The target was a fungal HD domain-containing protein. Its binding site was largely helical, a spread of hydrophobic side chains interspersed with charged ones and bordered by loops.

Target sequence: MTEWLKLNNEMLFVACICHDLGASERYNGPQRFEVEGADAAADLLRAFQRSESEVHEVWTAIALHTSPGIAERITRLARLVRNGVLIDFRPAIRAAVEAVDYGITVEDALPRLEIEKVLGDAVVQQAIQTPDTKAPAASWPGILYRSSCDDPTWTGVNRAF

The starting design was a minibinder of 79 residues: SPRIKRAIVKNFLRVLLHILLFDDDDDDDDDDDDLFQSAKKKAVELLSSPDGKALMKAVFDDMDDDDADDIFAIFFGDG

Predicted structure:
């Protein structure tokens, strides 16, 4: 808990806001959604005249936020974003950090709106046109895309989520 | 699509509040029931900064008014 205290709050804020922007239509592009979101955050930070060092640190945290083992070790910002995403999506991790009651309060204020299905489907839909770059084999978009290809009739939350 | 945007926006706010749970500059020896209000206060401070306001406008420039009103009511409704 104390190791979270010394981060620049603005960089954390930008990384959180932008980490899934690449799954939206506005910020869709030729690369996997993590990279497209990272590029969008870099453009915003440059528009706010932030240093290239700050831009690169935010870019790294977003680009790697679905890359377990790397995000946790490469920078503190990347680890914070990765952990926040895991706590939001994974009940076992939320329970392990003793955030179940807090999570209920958060979800009462900010309903999930079926984010697991919505995000998973958006990532797969982006991959259909250009899977080699949107869904590389060794990536989270890649496992979602393969799961969808293996069973195109599946209508629930992507089983590889 | 408006559905994707709404879900993504609420998702990043949830992620931010989970990260801010572990920021303890207001709460040195206290892990009690005010944790949500502490995290919300920190989020409001970030959103109220000049860079935070400009970023929110840039990110939400093409959101519909109902989604924007819901988000601002959560973070700015009584401030």

All structures, and all verdicts on whether binding rose, fell or held, came from computation rather than measurement. Each step applied one or more swaps to the incumbent, the best design so far. Initially, the binder's first helix ran past the target's Val118, Asp88 and Tyr102, while its second and third helices met the target's Phe13.

Step 1, the swaps L17M, L21V, A39L and D62K, was predicted to underperform the starting design. The binder's Leu17 and Leu21 had lain against the target's Val106 and Tyr102 respectively, Ala39 had grazed that tyrosine, and Asp62 had formed a salt bridge with the target's Arg26. Lysine there might repel the arginine, but the variant could not be placed reliably, so the cause stayed open.

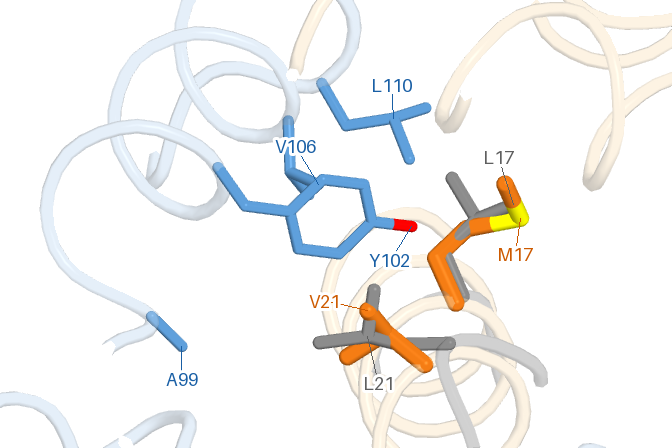
The L17M and L21V swaps near the target's Tyr102 and Val106, with old side chains gray, new ones orange and target residues blue. Dashes in these pictures mark polar contacts in a single prediction; only those that persist from model to model count as bonds in the text.

Under S1R, R14F, H18I and L55V, in step 2, predicted binding was impaired. The binder's Arg14 had paired with the target's Asp88 and hydrogen-bonded to the backbone of its Leu110 and Pro111, which a phenylalanine side chain cannot do. The binder's His18 had also touched that aspartate. With no trustworthy model of this complex, no individual swap could be blamed.

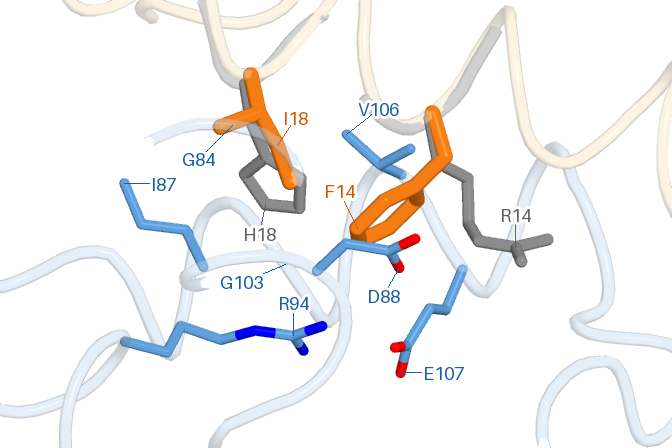
R14F and H18I near the target's Ile87, Asp88 and Val106.

With H18Y, in step 3, predicted affinity appeared higher, and the variant became the incumbent. The binder's histidine had rested on the target's Ile87, Asp88 and Tyr102. Tyrosine kept those contacts, reached the target's Gly103 and Val106, and hydrogen-bonded to its Arg94. The larger aromatic ring probably filled this partly hydrophobic hollow more completely.

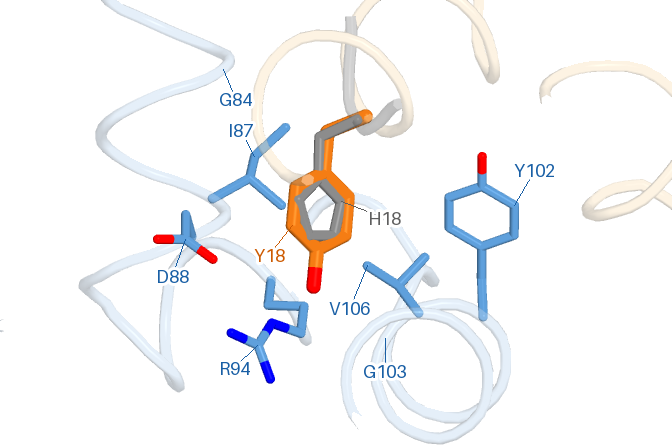
H18Y among the target's Ile87, Asp88, Arg94, Tyr102 and Val106.

As I read the prediction, D32A in step 4 was a non-event for binding. Asp32, in the binder's second helix, had made no lasting contact, whereas alanine settled against the target's Asp101 and Tyr102. So small a side chain presumably buried too little surface to matter, and the incumbent stayed.

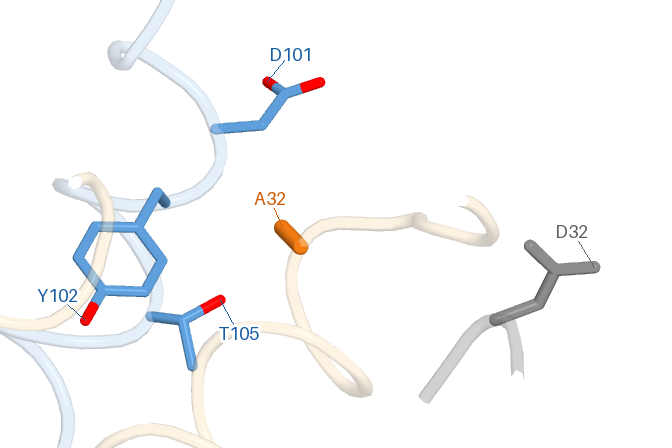
D32A beside the target's Asp101 and Tyr102, with the old binder laid onto the new pose.

After F22H, V59E and D61L, in step 5, modelled binding deteriorated. The binder's Phe22 had covered the target's Ile87 and Val97, but histidine only brushed the valine. The binder's Glu59 gave up valine's contacts with the target's Ile17 and Leu21 and took over the salt bridge to Arg26 from position 61, where the new leucine met the target's Ile17. Making hydrophobic contact positions polar was a plausible cost, and the swaps were dropped.

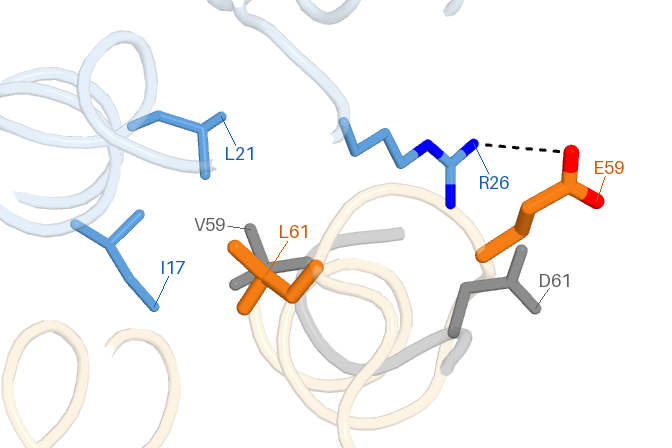
V59E and D61L near the target's Ile17, Leu21 and Arg26, with the old binder laid onto the new pose.

Given I4L, N11H and L55I, in step 6, the complex was expected to form more readily, and all three were carried forward. The binder's His11 kept asparagine's hydrogen bonds to the target's His19 and Asp88 and added one to Asp20, while its ring gained contact with Phe89. Histidine could thus serve both polar and nonpolar neighbours. The binder's Leu4 extended beyond the target's Val118 to Ser24 and Ala122, and its Ile55 stayed on the target's Phe13 but left Val14. The credit could not be divided.

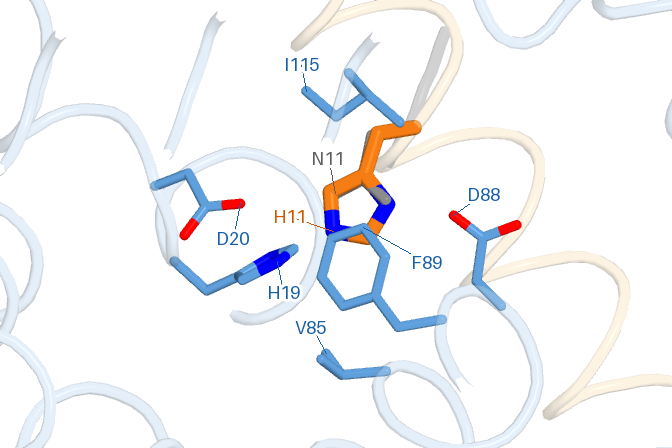
N11H among the target's His19, Asp20, Asp88 and Phe89.

Step 7, comprising R14K, F36Y and I55V, roughly matched the incumbent in predicted binding and was not kept. The binder's Lys14 lost the salt bridge to the target's Asp88, yet still lay against it and hydrogen-bonded to the backbone of Leu110 and Pro111. The binder's Tyr36 preserved phenylalanine's contacts, and Val55 remained in the hydrophobic patch around the target's Phe13. These conservative swaps seemed tolerated, at least together.

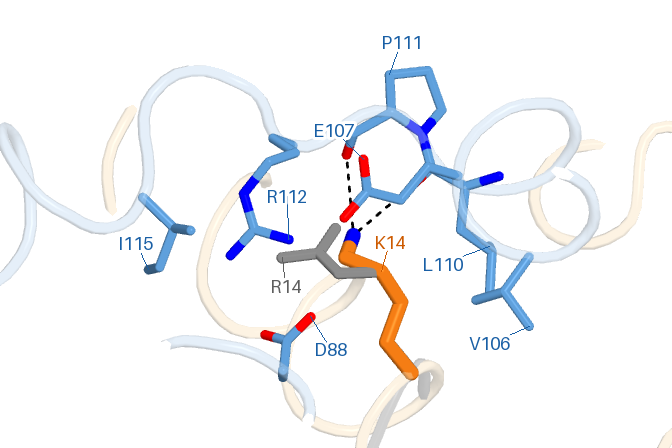
R14K beside the target's Asp88, Leu110 and Pro111.

Under F12Y, L17F and F36Q, in step 8, computed binding suffered, so the incumbent stood. The binder's Tyr12 shifted off the target's Cys16 and hydrogen-bonded to the backbone of its Leu21, and the binder's Phe17 added packing on the target's Tyr102 and Leu110. However, glutamine at 36 lost the target's Thr105 and Val106, and the binder's His11 and Tyr18 lost hydrogen bonds. Perhaps the bulkier rings disturbed the helix's seating, or glutamine covered the hydrophobic surface poorly.

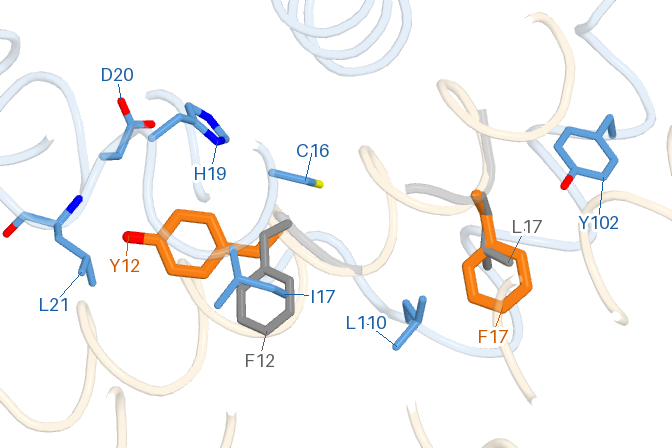
F12Y and L17F with the target's Cys16, Leu21, Tyr102 and Leu110.

With R14Q alone, in step 9, predicted affinity was far lower. The binder's glutamine still touched the target's Val106 and Leu110 and bonded to the latter's backbone, but it lost Asp88 entirely, along with Arg112 and the bond to Pro111. Lysine had managed without the salt bridge, so the likely requirement was a long, positive side chain spanning from the aspartate to the loop backbone. Arginine was retained.

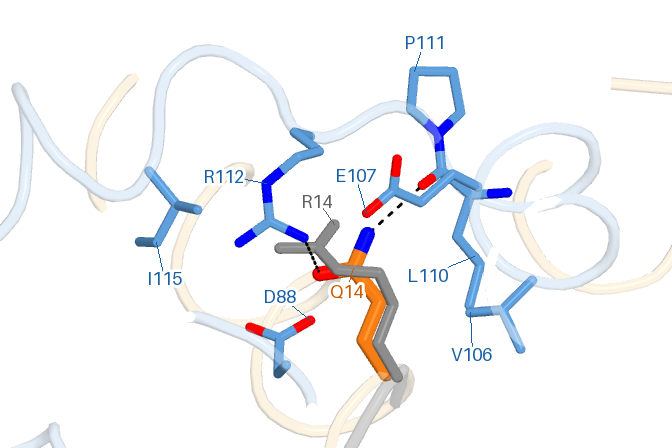
R14Q between the target's Asp88, Leu110 and Pro111.

By my reading of the models, V15A, Y18Q and F22Y in step 10 were a large loss for binding. Alanine at the binder's position 15 scarcely reached the target's Gly84 and Val85, where valine had sat snugly. Glutamine at 18 let go of the target's Asp88, Gly103 and Arg94, and tyrosine at 22 only skimmed its Ile87 and Val97. Packing had thinned along successive turns of the first helix, which probably explained the drop, and none of the swaps was kept.

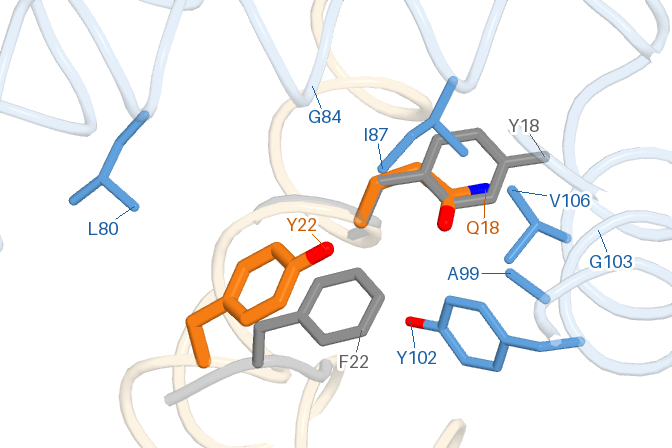
Y18Q and F22Y near the target's Leu80, Ile87 and Tyr102.

After K10E, D23N, D32A and D51S, in step 11, predicted binding improved, giving a new incumbent. The binder's Asp51 had paired with the target's Arg50 but also sat near the like-charged Glu10. Serine gave up that pairing, hydrogen-bonded to the glutamate and touched the target's Phe48. The binder's Asn23 bonded to the target's Arg76, where aspartate had made no stable contact, while the binder's new Glu10 kept the target's Leu110 and Leu113 but left Pro111. Relief of repulsion may have helped. D32A had been neutral alone earlier, and the others were not separated.

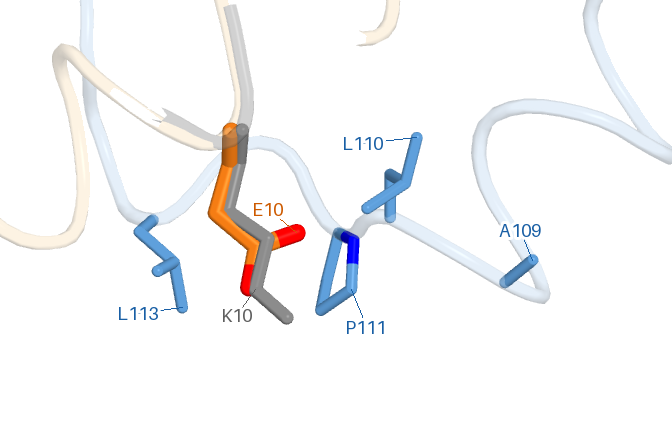
K10E beside the target's Leu110, Pro111 and Leu113.

Given A7V, in step 12, the complex was expected to form about as readily as before. Alanine in the binder's first helix had touched the target's Ile115, and valine added Leu113 and Val118. Meanwhile the binder's Phe12 slipped off the target's His19, Asp20 and Leu21. The gains and losses may have cancelled, and alanine remained.

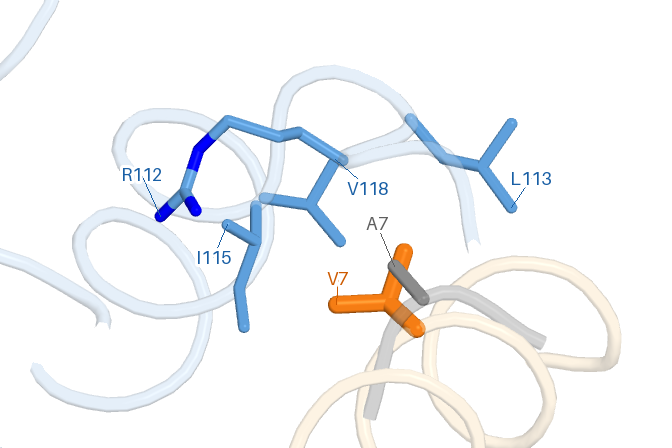
A7V among the target's Leu113, Ile115 and Val118.

Step 13, with L35I, L47V and F75M, fell short of the incumbent in predicted binding. The binder's positions 35 and 47 still met the target's Tyr102 and Phe13 respectively, but methionine at 75 lost phenylalanine's hold on the target's Leu110. That lost contact was one possible cause, though the combination could not establish it.

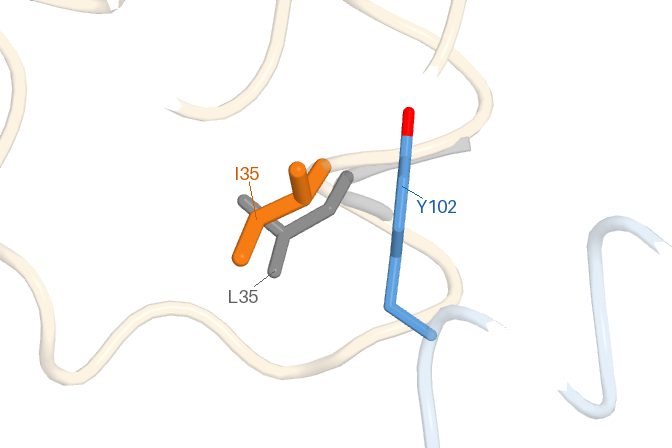
L35I beside the target's Tyr102.

Under L47V by itself, in step 14, predicted binding was weakened, and leucine stayed. Both side chains touched the target's Phe13, so the contacts offered no explanation. Valine is shorter and less favorable in helices, and might have loosened the binder's second helix or its fit. This swap could therefore have contributed to the previous result.

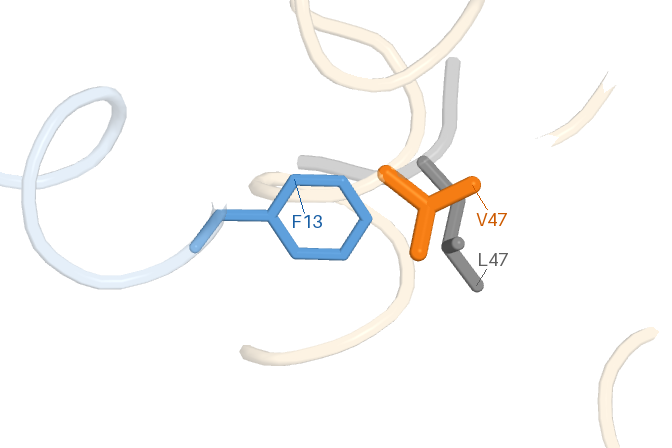
L47V against the target's Phe13.

With R3M, A7F and G52H, in step 15, computed affinity came out lower, and the incumbent held. Methionine removed the salt bridge from the binder's Arg3 to the target's Glu114. The binder's Phe7 traded the target's Ile115 for Leu113 and Val118, while the binder's Arg6 and Glu10 came off that leucine. Histidine at 52 leaned on the target's Glu10 and Phe13, where glycine had hardly reached. The missing charge pair and crowding by the new rings were both candidate causes.

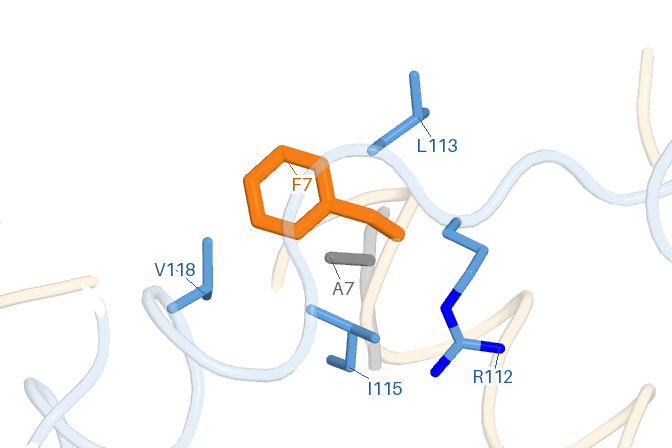
A7F near the target's Leu113, Ile115 and Val118.

I took L13M, Y18F and D61L, in step 16, to leave predicted binding essentially unchanged, and they were not adopted. The binder's Met13 touched the target's Leu110 as leucine had, and Leu61 still lay on the target's Arg26 without the salt bridge. The binder's Phe18 retained tyrosine's packing but replaced the hydrogen bond to the target's Arg94 with simple contact. This suggested that the ring mattered more than its hydroxyl, although the other swaps could have masked a cost.

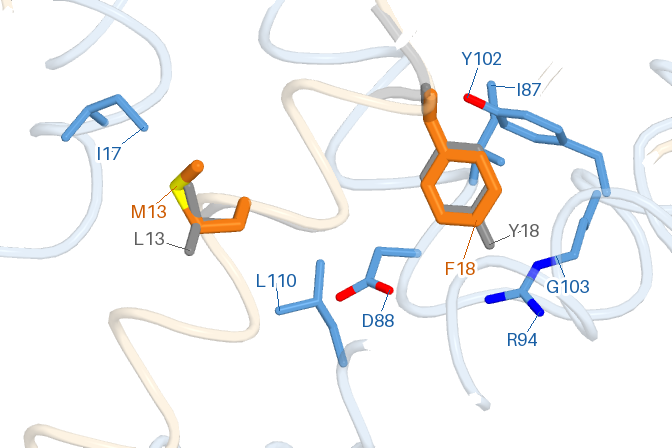
Y18F and L13M with the target's Ile87, Arg94, Tyr102 and Leu110.

The best design overall came from step 11 and carried I4L, K10E, N11H, H18Y, D23N, D32A, D51S and L55I. It was predicted to bind far better than the start, with a confidently modelled interface.

Final sequence: SPRLKRAIVEHFLRVLLYILLFNDDDDDDDDADDLFQSAKKKAVELLSSPSGKAIMKAVFDDMDDDDADDIFAIFFGDG

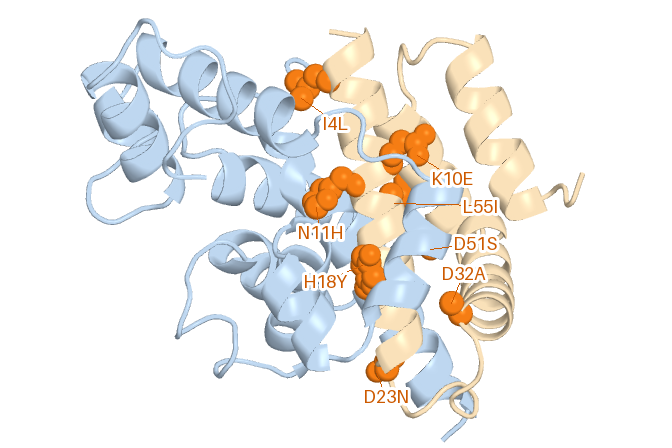
The whole final complex, with the target pale blue, the binder pale orange and side chains that differ from the start as orange spheres.

For this target, the predictions favored a binder whose first helix gathered positions 11, 14 and 18 around the target's Asp88. The clearest preferences were a long, positive side chain at 14, reaching the backbone of the target's Leu110 and Pro111, and a large aromatic ring at 18, between its Ile87 and Tyr102. Leucine at 47, against the target's Phe13, was also preferred to valine.

On the weaker evidence of combined swaps, the models favored histidine at the binder's position 11, valine at 15 and 59, phenylalanine at 22, an aromatic at 36, an aliphatic at 55 and a small, neutral polar residue at 51. They argued against glutamine at 14, against shrinking the central packing residues or making them polar, and against expecting extra contacts alone to strengthen binding.